Design review of a nanobody against a Vibrionaceae polymerase nucleotidyl transferase domain-containing protein

The target sequence, which may be one domain of that protein: MPAIIDKLGLEHLPLQRQLIASCLKAFEKHEDVVAAVLVGSLAGGKGDRISDADILLLTRNAFHKKASHAYQEFESDKAIAYTLTSPINDTASFRKYLLEDLTSIEIHCVDLEEKVEIAKPFQVLFDKGEVIAARLTDKPAPKHKDFPVYDHGDEGLIWELFECIKWLSRGNNDLAKGYIKRLAAKLSSSTQEKASTNPA

The starting nanobody (VHH), 118 residues long: ELQLVESGGGLVQAGGSLTVSCAASGFNLGYNALGWSRQAPGKERELVAYISIHSYTGYEDTVKGRFTISRDNAKNTLYLQMNSLKPEDTAMYYCARFLFENLSALYWGQGTQVTVSG

The two are predicted to dock like this:
């Protein structure tokens, strides 16, 4: 267990701690993975049993295009129910995992040339090149209500339903019911257009 | 080099309409969640409109029904159509790119000023 994991204040969330540690084990060893940042509710101490782990990796030398073996190492000892894999673009790749224990983790490899800002809450997991400080904003992330989390065609349905499970688990029943109604309407009105879905 | 360049701002009378645009270069809009934020003088920056990678949209309550976010992936351009403008909509409008659904990792443009008179 990397020492930083004990400083995150997540002692009550052993499954999420293990996911974060496993991500560091798979990625930190690579020279071209320069920094890692935990963002979102877990970084702010507000997570629960079903909270996502959201990790931004800052990379160089097009590591995001060569990261398959690191992702595979992360995957190798886990009971993964579903994986969403991004198309690789010029500066970034990501994979999002839903595990059979209903935990999830999203891992982004983002090239250093991208001028991404990092809003609170966040916690730096490592920074080999002092690249994080210049990217911090002093403002919290913008907030909004009732925004959908994912809409990736048929591949996204599991994530849309998982968000409903999270809302229900947290007592946000009206959010889940409202979303289910909108999803049903969307599916009832669809045509054959999904046969040409372009993830780009 | 990654850029978000807003344009189309200006002075408009209350009740009028305006479209602001955000041209992206250096990355593909189709792989990111996107939004429009605004900052009025003396106020915090607030997200007013959001669009997912599959074009599902959401709006802040005070603009819902009046503003429409859209994108053209072929032109790599994000739009905000603003109708029934009110003086309270006066703000600097910023295009935003989000890497996560929690909106924590983001990139802003330089903004375009919208001023609603009357």
């Amino acid at each position: 267990m990397p020492a930083i994991i004990d400083k995150l204040g997540l002692e009550h969330l052993p499954l999420q701690r293990q996911l974060i540690a496993s991500c560091l084990k798979a990625f930190e060893k690579h020279e071209d993975v320069v920094a890692a940042v935990l963002v979102g509710s877990l970084a702010g101490g507000k997570g629960d049993r079903i909270s996502d782990a959201d990790i931004l990796l800052l990379t160089r030398n097009a590591f995001h295009k060569k990261a398959s073996h690191a992702y595979q190492e992360f995957e190798s000892d886990k009971a993964i129910a579903y994986t969403l894999t991004s198309p690789i673009n010029d500066t970034a790749s990501f994979r999002k995992y839903l595990l059979e224990d209903l935990t999830s983790i999203e891992i982004h490899c983002v090239d250093l040339e991208e001028k991404v800002e990092i809003a609170k809450p966040f916690q730096v997991l490592f920074d080999k090149g002092e690249v994080i400080a210049a990217r911090l904003t002093d403002k919290p992330a913008p907030k909004h209500k009732d925004f959908p989390v994912y809409d990736h065609g048929d591949e996204g349905l599991i994530w849309e339903l998982f968000e409903c499970i999270k809302w229900l688990s947290r007592g946000n029943n009206d959010l889940a019911k409202g979303y289910i109604k909108r999803l049903a309407a969307k599916l009832s009105s669809s045509t054959q257009e999904k046969a040409s879905t372009n993830p780009a | 080099e990654l850029q978000l360049v807003e344009s189309g701002g200006g002075l408009v009378q209350a009740g009028g309409s305006l479209t602001v645009s955000c041209a992206a270069s250096g990355f593909n809009l189709g792989y990111n969640a996107l939004g429009w934020s605004r900052q009025a003088p003396g106020k915090e920056r607030e997200l007013v409109a959001y669009i997912s990678i599959h074009s599902y949209t959401g709006y802040e309550d005070t603009v819902k029904g009046r503003f429409t976010i859209s994108r053209d992936n072929a032109k790599n351009t994000l739009y905000l159509q603003m109708n029934s403008l009110k003086p309270e909509d006066t703000a600097m409008y910023y295009c935003a790119r989000f890497l996560f659904e929690n909106l924590s990792a983001l990139y802003w443009g330089q903004g375009t000023q919208v001023t609603v008179s009357g």

In the starting model, the nanobody's CDR3 loop lay across target strands carrying Val39, Asp54, Ile55, Leu56, Glu106 and His108, and made backbone hydrogen bonds with target Glu117 and Ala119. CDR2 met the target loop running from Phe147 to His152, while CDR1 and parts of the framework added contacts around them. Residues are numbered sequentially along each chain, not by an antibody scheme, and all substitutions are in the nanobody. Every structure and binding effect described here was predicted by computation, not measured.

The first variant combined Phe100Tyr and Asn102Phe in CDR3. Phe100 had rested against target Val39, Asp54, Ile55, Leu56, Glu106 and His108, while Asn102 touched target Gly40 and hydrogen-bonded to Asp54. The result was a predicted loss, so the starting design remained the incumbent, the best design so far. The variant could not be placed reliably on the target. An added hydroxyl and a new ring may have crowded the strands, but neither substitution can be blamed alone.

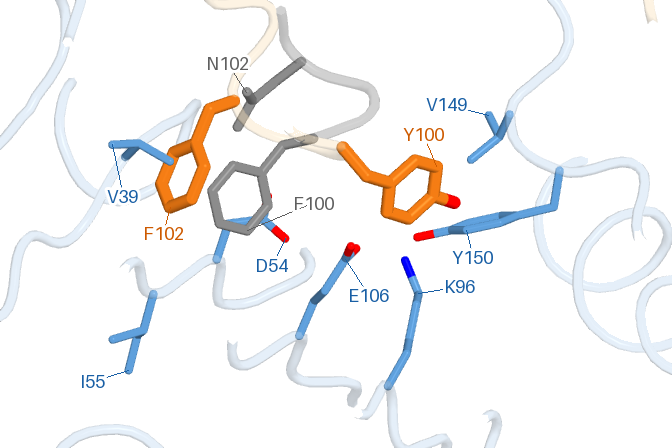
Phe100Tyr and Asn102Phe laid onto the earlier pose near target Val39, Asp54 and Glu106, with old side chains gray, new ones orange and target residues blue. In every panel, a dashed line is a polar contact in that particular model; only those that persist from model to model count as bonds in the text.

Tyr50Val and Tyr107Asp replaced a CDR2 ring that lay against target Phe147 and Pro148 and a CDR3 ring that lay against target Lys115. This variant was predicted to bind more weakly and was dropped. Its binding geometry was uncertain, although valine would plausibly cover a phenylalanine and a proline less fully than tyrosine did.

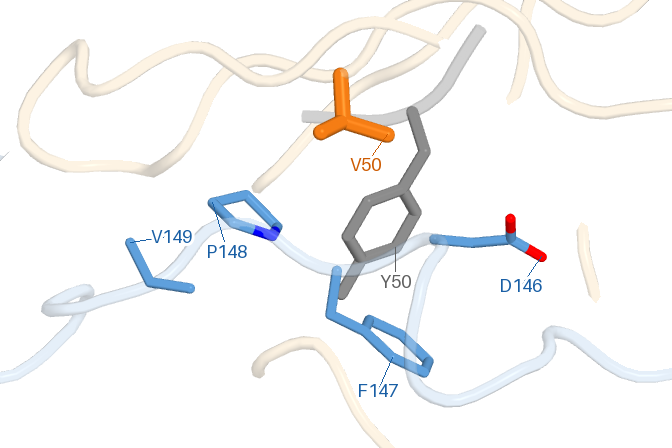
Tyr50Val beside target Asp146, Phe147, Pro148 and Val149.

Phe100His changed the ring on the target strands, and Leu103Ile changed a CDR3 residue touching target Pro142 and His144. Together they were computed to be unfavorable, and the incumbent stood. No dependable pose emerged. Histidine, like tyrosine, is more polar than phenylalanine and may suit the patch around target Val39 and Leu56 less well, though the isoleucine could also have contributed.

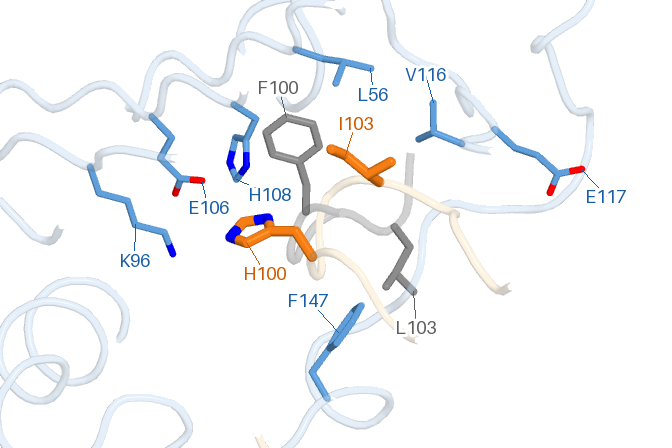
Phe100His and Leu103Ile among target Leu56, Glu106, His108 and Phe147.

Tyr31Glu in CDR1 was paired with Tyr56Asn in CDR2. Tyr31 had touched target Pro87, and Tyr56 had touched target Pro148 and hydrogen-bonded to Arg182. The pair was predicted to be tolerated, with no real advantage, and was not carried forward. In a shifted pose, Glu31 made a backbone hydrogen bond to target Asn89, Asn56 bonded to target Asp151, and nanobody Leu99 reached target Val110. Against that, nanobody Glu31 and Glu101 sat near the like charges of target Asp90 and Asp151, respectively, and Phe100 drew away from target Val39, Asp54 and Glu106. The gains and costs probably cancelled.

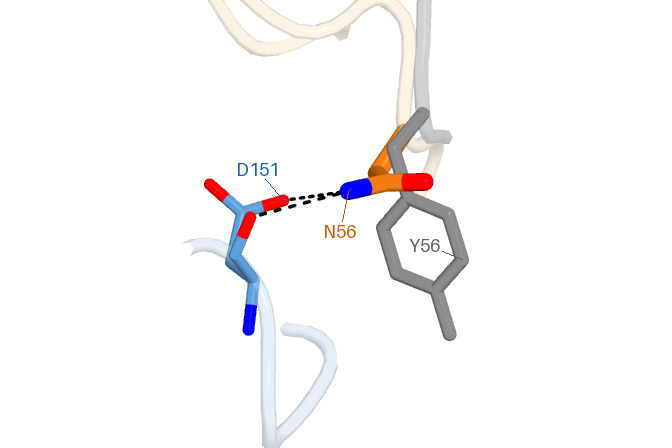
Tyr56Asn near target Asp151, with the old nanobody laid onto the new pose.

Glu101Arg and Leu103Gly both fell in CDR3. Glu101 had formed a salt bridge with target Lys96 and touched Tyr150, with the acidic target Asp52 nearby, and Leu103 had lain against target Pro142 and His144. The modelled interface improved greatly, and this variant became the incumbent. The pose shifted, with Arg101 forming a salt bridge to target Asp151, hydrogen-bonding to the Pro148 backbone, and both bonding to and leaning on Tyr179. Gly103 only grazed target Ala119, Ala141 and Pro142. Nanobody Leu99 gained contact with target Val110, while Asn102 lost its bond to target Asp54. A long, positive side chain probably suited these acidic surroundings better, and glycine may have let the loop settle, but their shares of the gain cannot be separated.

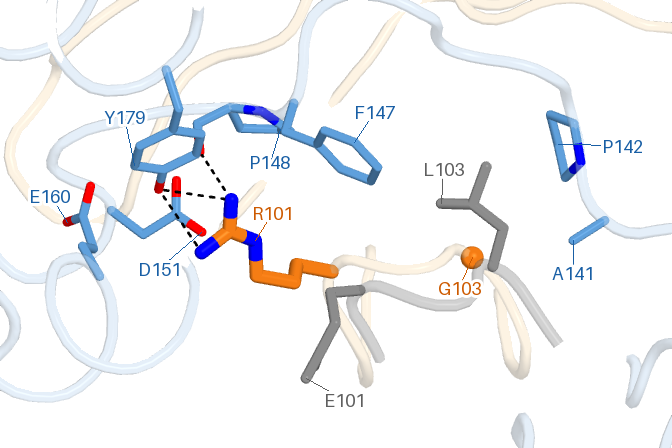
Glu101Arg and Leu103Gly with target Pro142, Pro148, Asp151, Glu160 and Tyr179.

Ser52Asn and Asn102Asp were made on this new incumbent. Ser52 in CDR2 had touched target Asp151 and bonded to its backbone, and Asn102 now only brushed target Gly40, Asp54 and Ala141. A predicted loss followed, and neither was kept. Asn52 bonded to the backbones of target Tyr150 and Asp151, nanobody Tyr50 gained a bond to the backbone of target Val149, and Asp102 made only faint contact. These contacts do not explain the loss, although a new negative charge in the vicinity of target Asp54 is one possible cause.

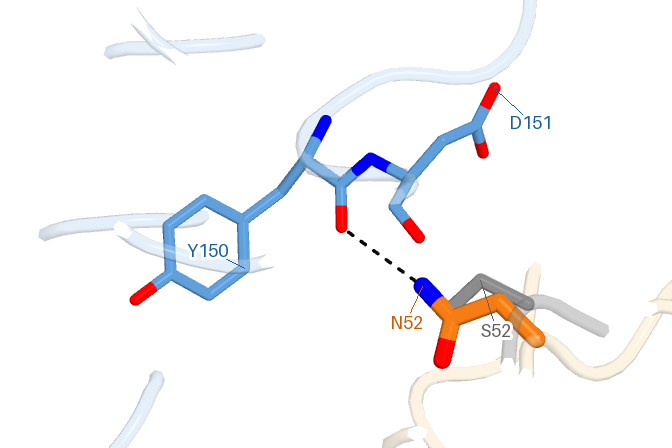
Ser52Asn beside target Tyr150 and Asp151.

Tyr56Phe came with Ser104Arg. In the incumbent, Tyr56 lay against target Tyr150 and Lys186, and Ser104 touched target Val39 while pairing backbone to backbone with Ala119. The combination was predicted to be severely damaging and was discarded. With no trustworthy pose, the cause can only be inferred: fitting arginine into a serine's space seems more disruptive than removing a hydroxyl from a ring.

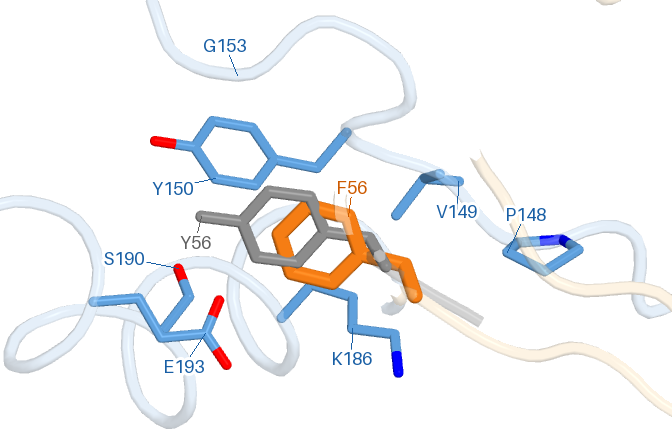
Tyr56Phe near target Tyr150, Lys186 and Ser190.

Another variant joined Tyr56Asn, at the contact with target Tyr150 and Lys186, to Leu106Gly in CDR3. Leu106 had touched target Pro142 and shared a backbone hydrogen bond with Glu117. The modelled interface deteriorated, leaving the incumbent in place. Asn56 scarcely reached target Tyr150 and Asp151, and Gly106 kept the backbone bond without the proline contact. In the framework, Glu44 and Arg45 picked up target Lys143, but Leu2 left target Thr91 and Trp108 lost its hydrogen bond to target Glu117. Reduced packing or a looser backbone at the glycine could account for the result.

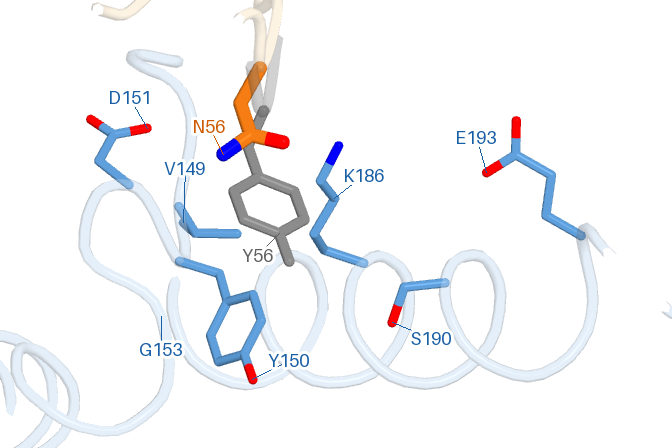
Tyr56Asn with target Tyr150, Asp151 and Lys186.

Tyr56Ile and Ser104Met again replaced the tyrosine by target Tyr150 and Lys186 and the serine by target Val39. The variant was predicted to bind much more weakly and was set aside. Its position on the target could not be established. Both long replacements for Ser104, one charged and one neutral, had now accompanied large losses, which suggests limited room there, though Tyr56 changed each time too.

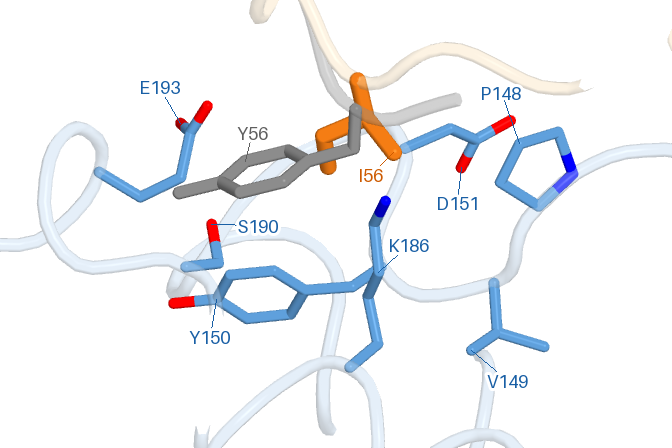
Tyr56Ile near target Tyr150, Asp151, Lys186 and Ser190.

Thr57Asp altered a CDR2 residue with no consistent target contact, and Arg97Phe altered a CDR3 residue that lay against target Glu114 in a salt bridge. The pair was computed to be unfavorable and was not retained. Neither new side chain engaged the target steadily. Nanobody Leu99 also lost target Val110, and Arg101 lost its bond to the backbone of target Pro148. Removing the charge pair is the likelier cause, perhaps by unsettling the rest of CDR3.

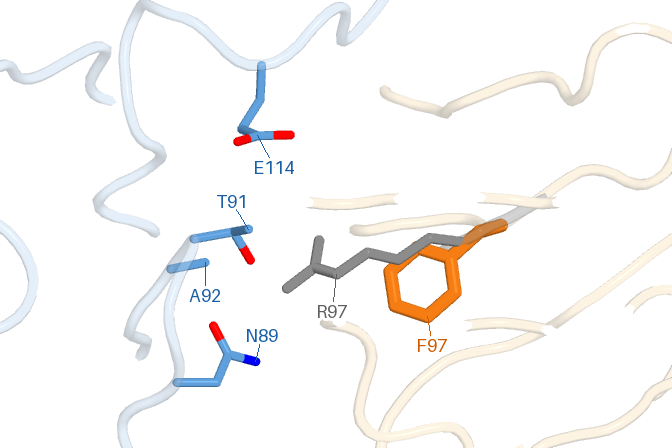
Arg97Phe with target Asn89, Thr91, Ala92 and Glu114.

Tyr56Asn was then combined with Ala105Val. The tyrosine had its contacts with target Tyr150 and Lys186, and Ala105 in CDR3 lightly touched target Leu56, Val116 and Glu117. The predicted loss was large, so the incumbent was unchanged. Asn56 bonded to the backbone of target Val149 and touched Lys186, and Val105 pressed against target Val39, Leu56 and Val116. However, nanobody Leu99 lost target Val116, and Tyr107 lost target Glu114. The valine may have gained its hydrophobic contacts by displacing its neighbors.

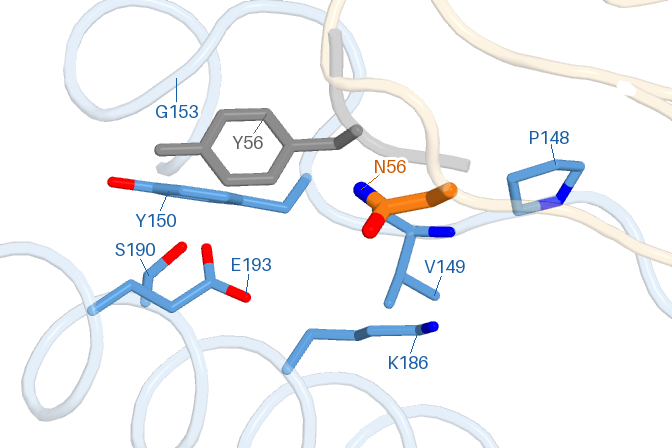
Tyr56Asn beside target Val149, Tyr150 and Lys186.

Leu99Phe and Phe100Ala changed adjacent CDR3 residues. Leu99 had touched target Val110 and Val116 and made a backbone hydrogen bond to His108, while Phe100 covered the strands around target Leu56. This variant was computed to be highly unfavorable and was dropped. It had no well-defined pose. Alanine probably left the ring's broad seat empty, and a phenylalanine one position earlier apparently could not stand in for it.

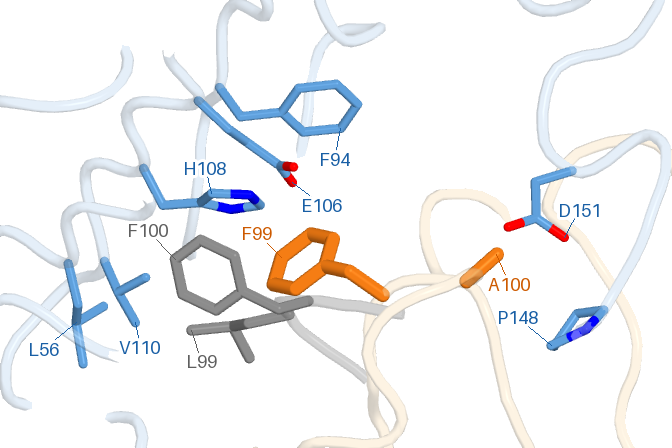
Leu99Phe and Phe100Ala laid onto the earlier pose, with target Leu56, Glu106, His108 and Val110.

Arg97Ile and Ala105Lys replaced the salt-bridge partner of target Glu114 and the small residue near target Leu56 and Val116. They were predicted to be very damaging, and neither was kept. No reliable complex was obtained. Loss of the charge pair and insertion of lysine into a tight, largely nonpolar space are both plausible causes.

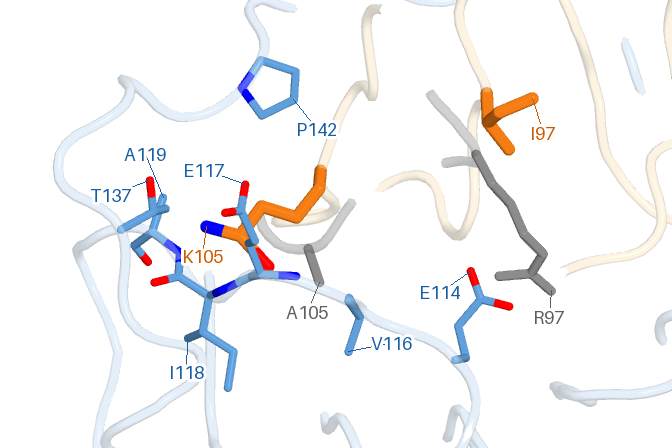
Ala105Lys and Arg97Ile near target Glu114, Val116 and Glu117.

Tyr56Met was tried with Arg101Leu. Tyr56 had lain against target Tyr150 and Lys186, and Arg101 had bonded to target Pro148, Asp151 and Tyr179. The modelled interface deteriorated sharply, and the incumbent stayed. Met56 retained only target Lys186. Leu101 touched target Pro148 and made a backbone hydrogen bond to His144, and nanobody Trp108 lost its bond to target Glu117. Leucine's side chain cannot reproduce the arginine's polar network, which probably explains much of the loss.

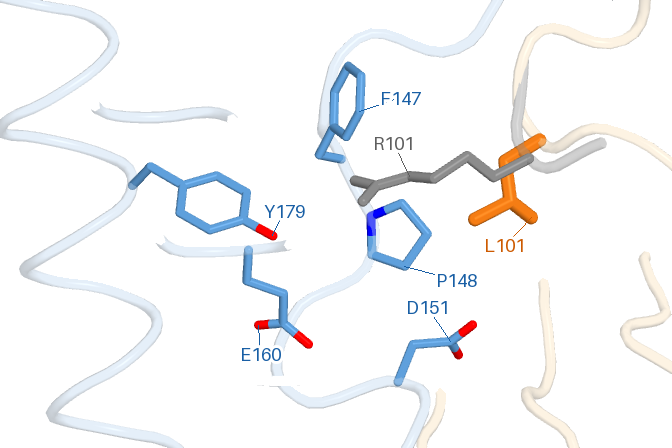
Arg101Leu among target Phe147, Pro148, Asp151, Glu160 and Tyr179.

Gly26Glu changed a CDR1 residue that skimmed target Asp90 and Thr91, and Leu106Tyr changed the leucine at target Glu117 and Pro142. Predicted binding was much weaker, and the variant was discarded. Glu26 remained marginal. Tyr106 kept the backbone bond and spread over target Glu117, Ala141 and Pro142, but nanobody Trp108 lost both its bond and its packing with target Glu117, and Tyr107 lost target Glu114. The larger ring may have pushed these neighbors aside, and an acid near target Asp90 may have added to the cost.

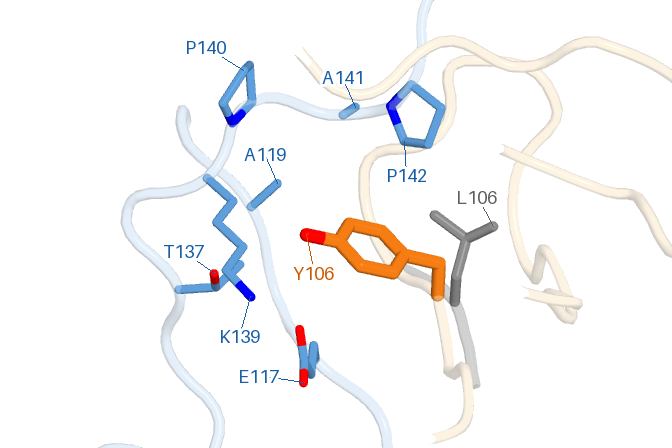
Leu106Tyr with target Glu117, Ala141 and Pro142.

Leu34Met, at a CDR1 position without lasting target contact, was paired with Leu106Ala, again replacing the leucine that touched target Pro142 and bonded to Glu117. This variant was predicted to bind more tightly and became the incumbent. Met34 made no steady contact either, and Ala106 kept only the backbone bond. Elsewhere, nanobody Glu44 and Arg45 gained contact with target Pro140 and Lys139, respectively, and Arg101 added a salt bridge to target Glu160. Unlike the glycine and tyrosine variants, this one preserved the bond from Trp108 to target Glu117. Alanine may have allowed a closer approach without glycine's flexibility, though an indirect effect of Met34 cannot be excluded.

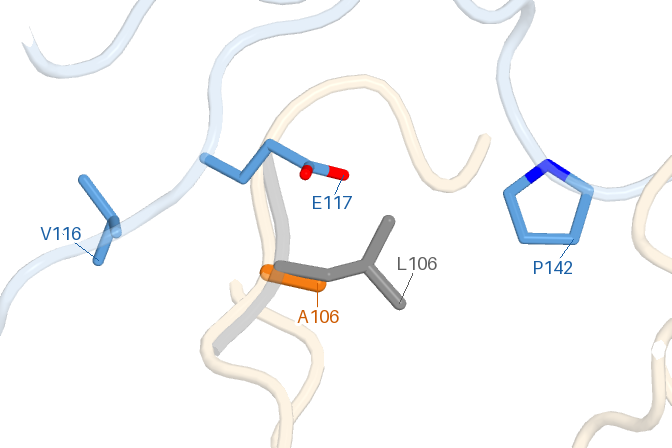
Leu106Ala beside target Val116, Glu117 and Pro142.

Asn28Ala and His54Asp were made on that incumbent, where Asn28 in CDR1 grazed target Asp90 and His54 in CDR2 rested on target His152. The predicted effect was about neutral, and the pair was not adopted. Ala28 and Asp54 kept the same contacts, suggesting that neither depended closely on the original side chain.

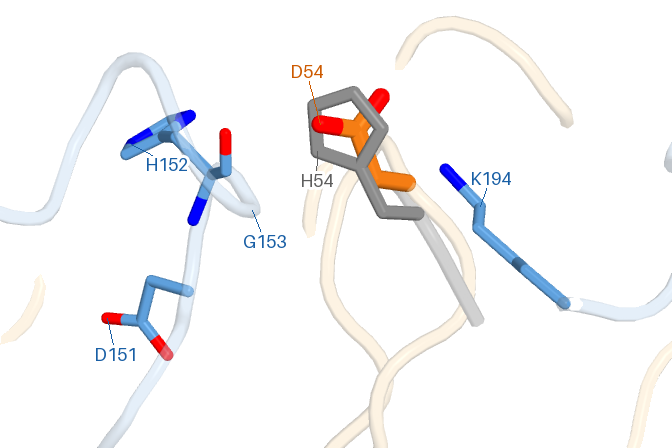
His54Asp near target Asp151, His152, Gly153 and Lys194.

The best design overall carried Leu34Met, Glu101Arg, Leu103Gly and Leu106Ala. It showed a large predicted gain over the start, and its interface was modelled with confidence.

Its sequence: ELQLVESGGGLVQAGGSLTVSCAASGFNLGYNAMGWSRQAPGKERELVAYISIHSYTGYEDTVKGRFTISRDNAKNTLYLQMNSLKPEDTAMYYCARFLFRNGSAAYWGQGTQVTVSG

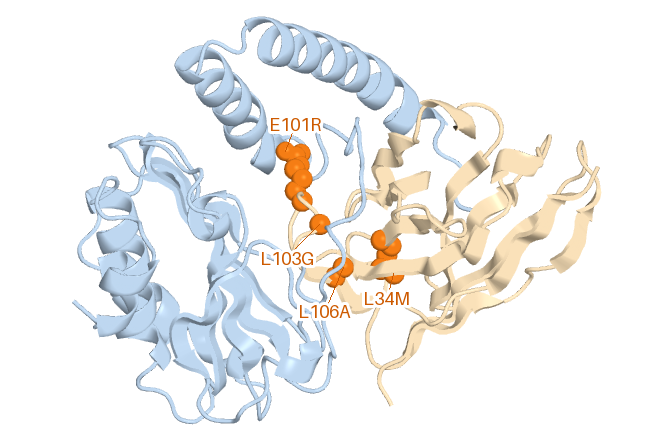
The whole final complex, with the target pale blue, the nanobody pale orange and the side chains that differ from the start as orange spheres.

The predictions favored an interface carried mainly by CDR3. Its hydrophobic center was Phe100 on the target strands around Val39, Leu56 and His108, with Leu99 against target Val110 and Val116. Positive side chains suited the flanking acids: Arg97 paired with target Glu114, and Arg101 with target Asp151 and Glu160 while also bonding to Pro148 and Tyr179. Aromatic residues supported this core, with Tyr50 on target Phe147 and Pro148, Tyr107 on target Glu114 and Lys115, and Trp108 on target Glu117 and Pro142. Replacing Tyr56 was tolerated in the starting design, but once it lay against target Tyr150 and Lys186, every variant that changed it was a predicted loss.

From nanobody positions 103 to 106, the predictions favored the small residues glycine, serine, alanine and alanine, in that order, with the backbone bonding to target Glu117 and Ala119. They argued against bulk at 104 and 105, either a ring or glycine at 106, nonpolar replacements for the two arginines, and a smaller or more polar residue at 100. Because substitutions always came in pairs, each of these preferences is an inference. Across the variants, extra contacts at one residue did not bring a predicted gain when its neighbors lost theirs.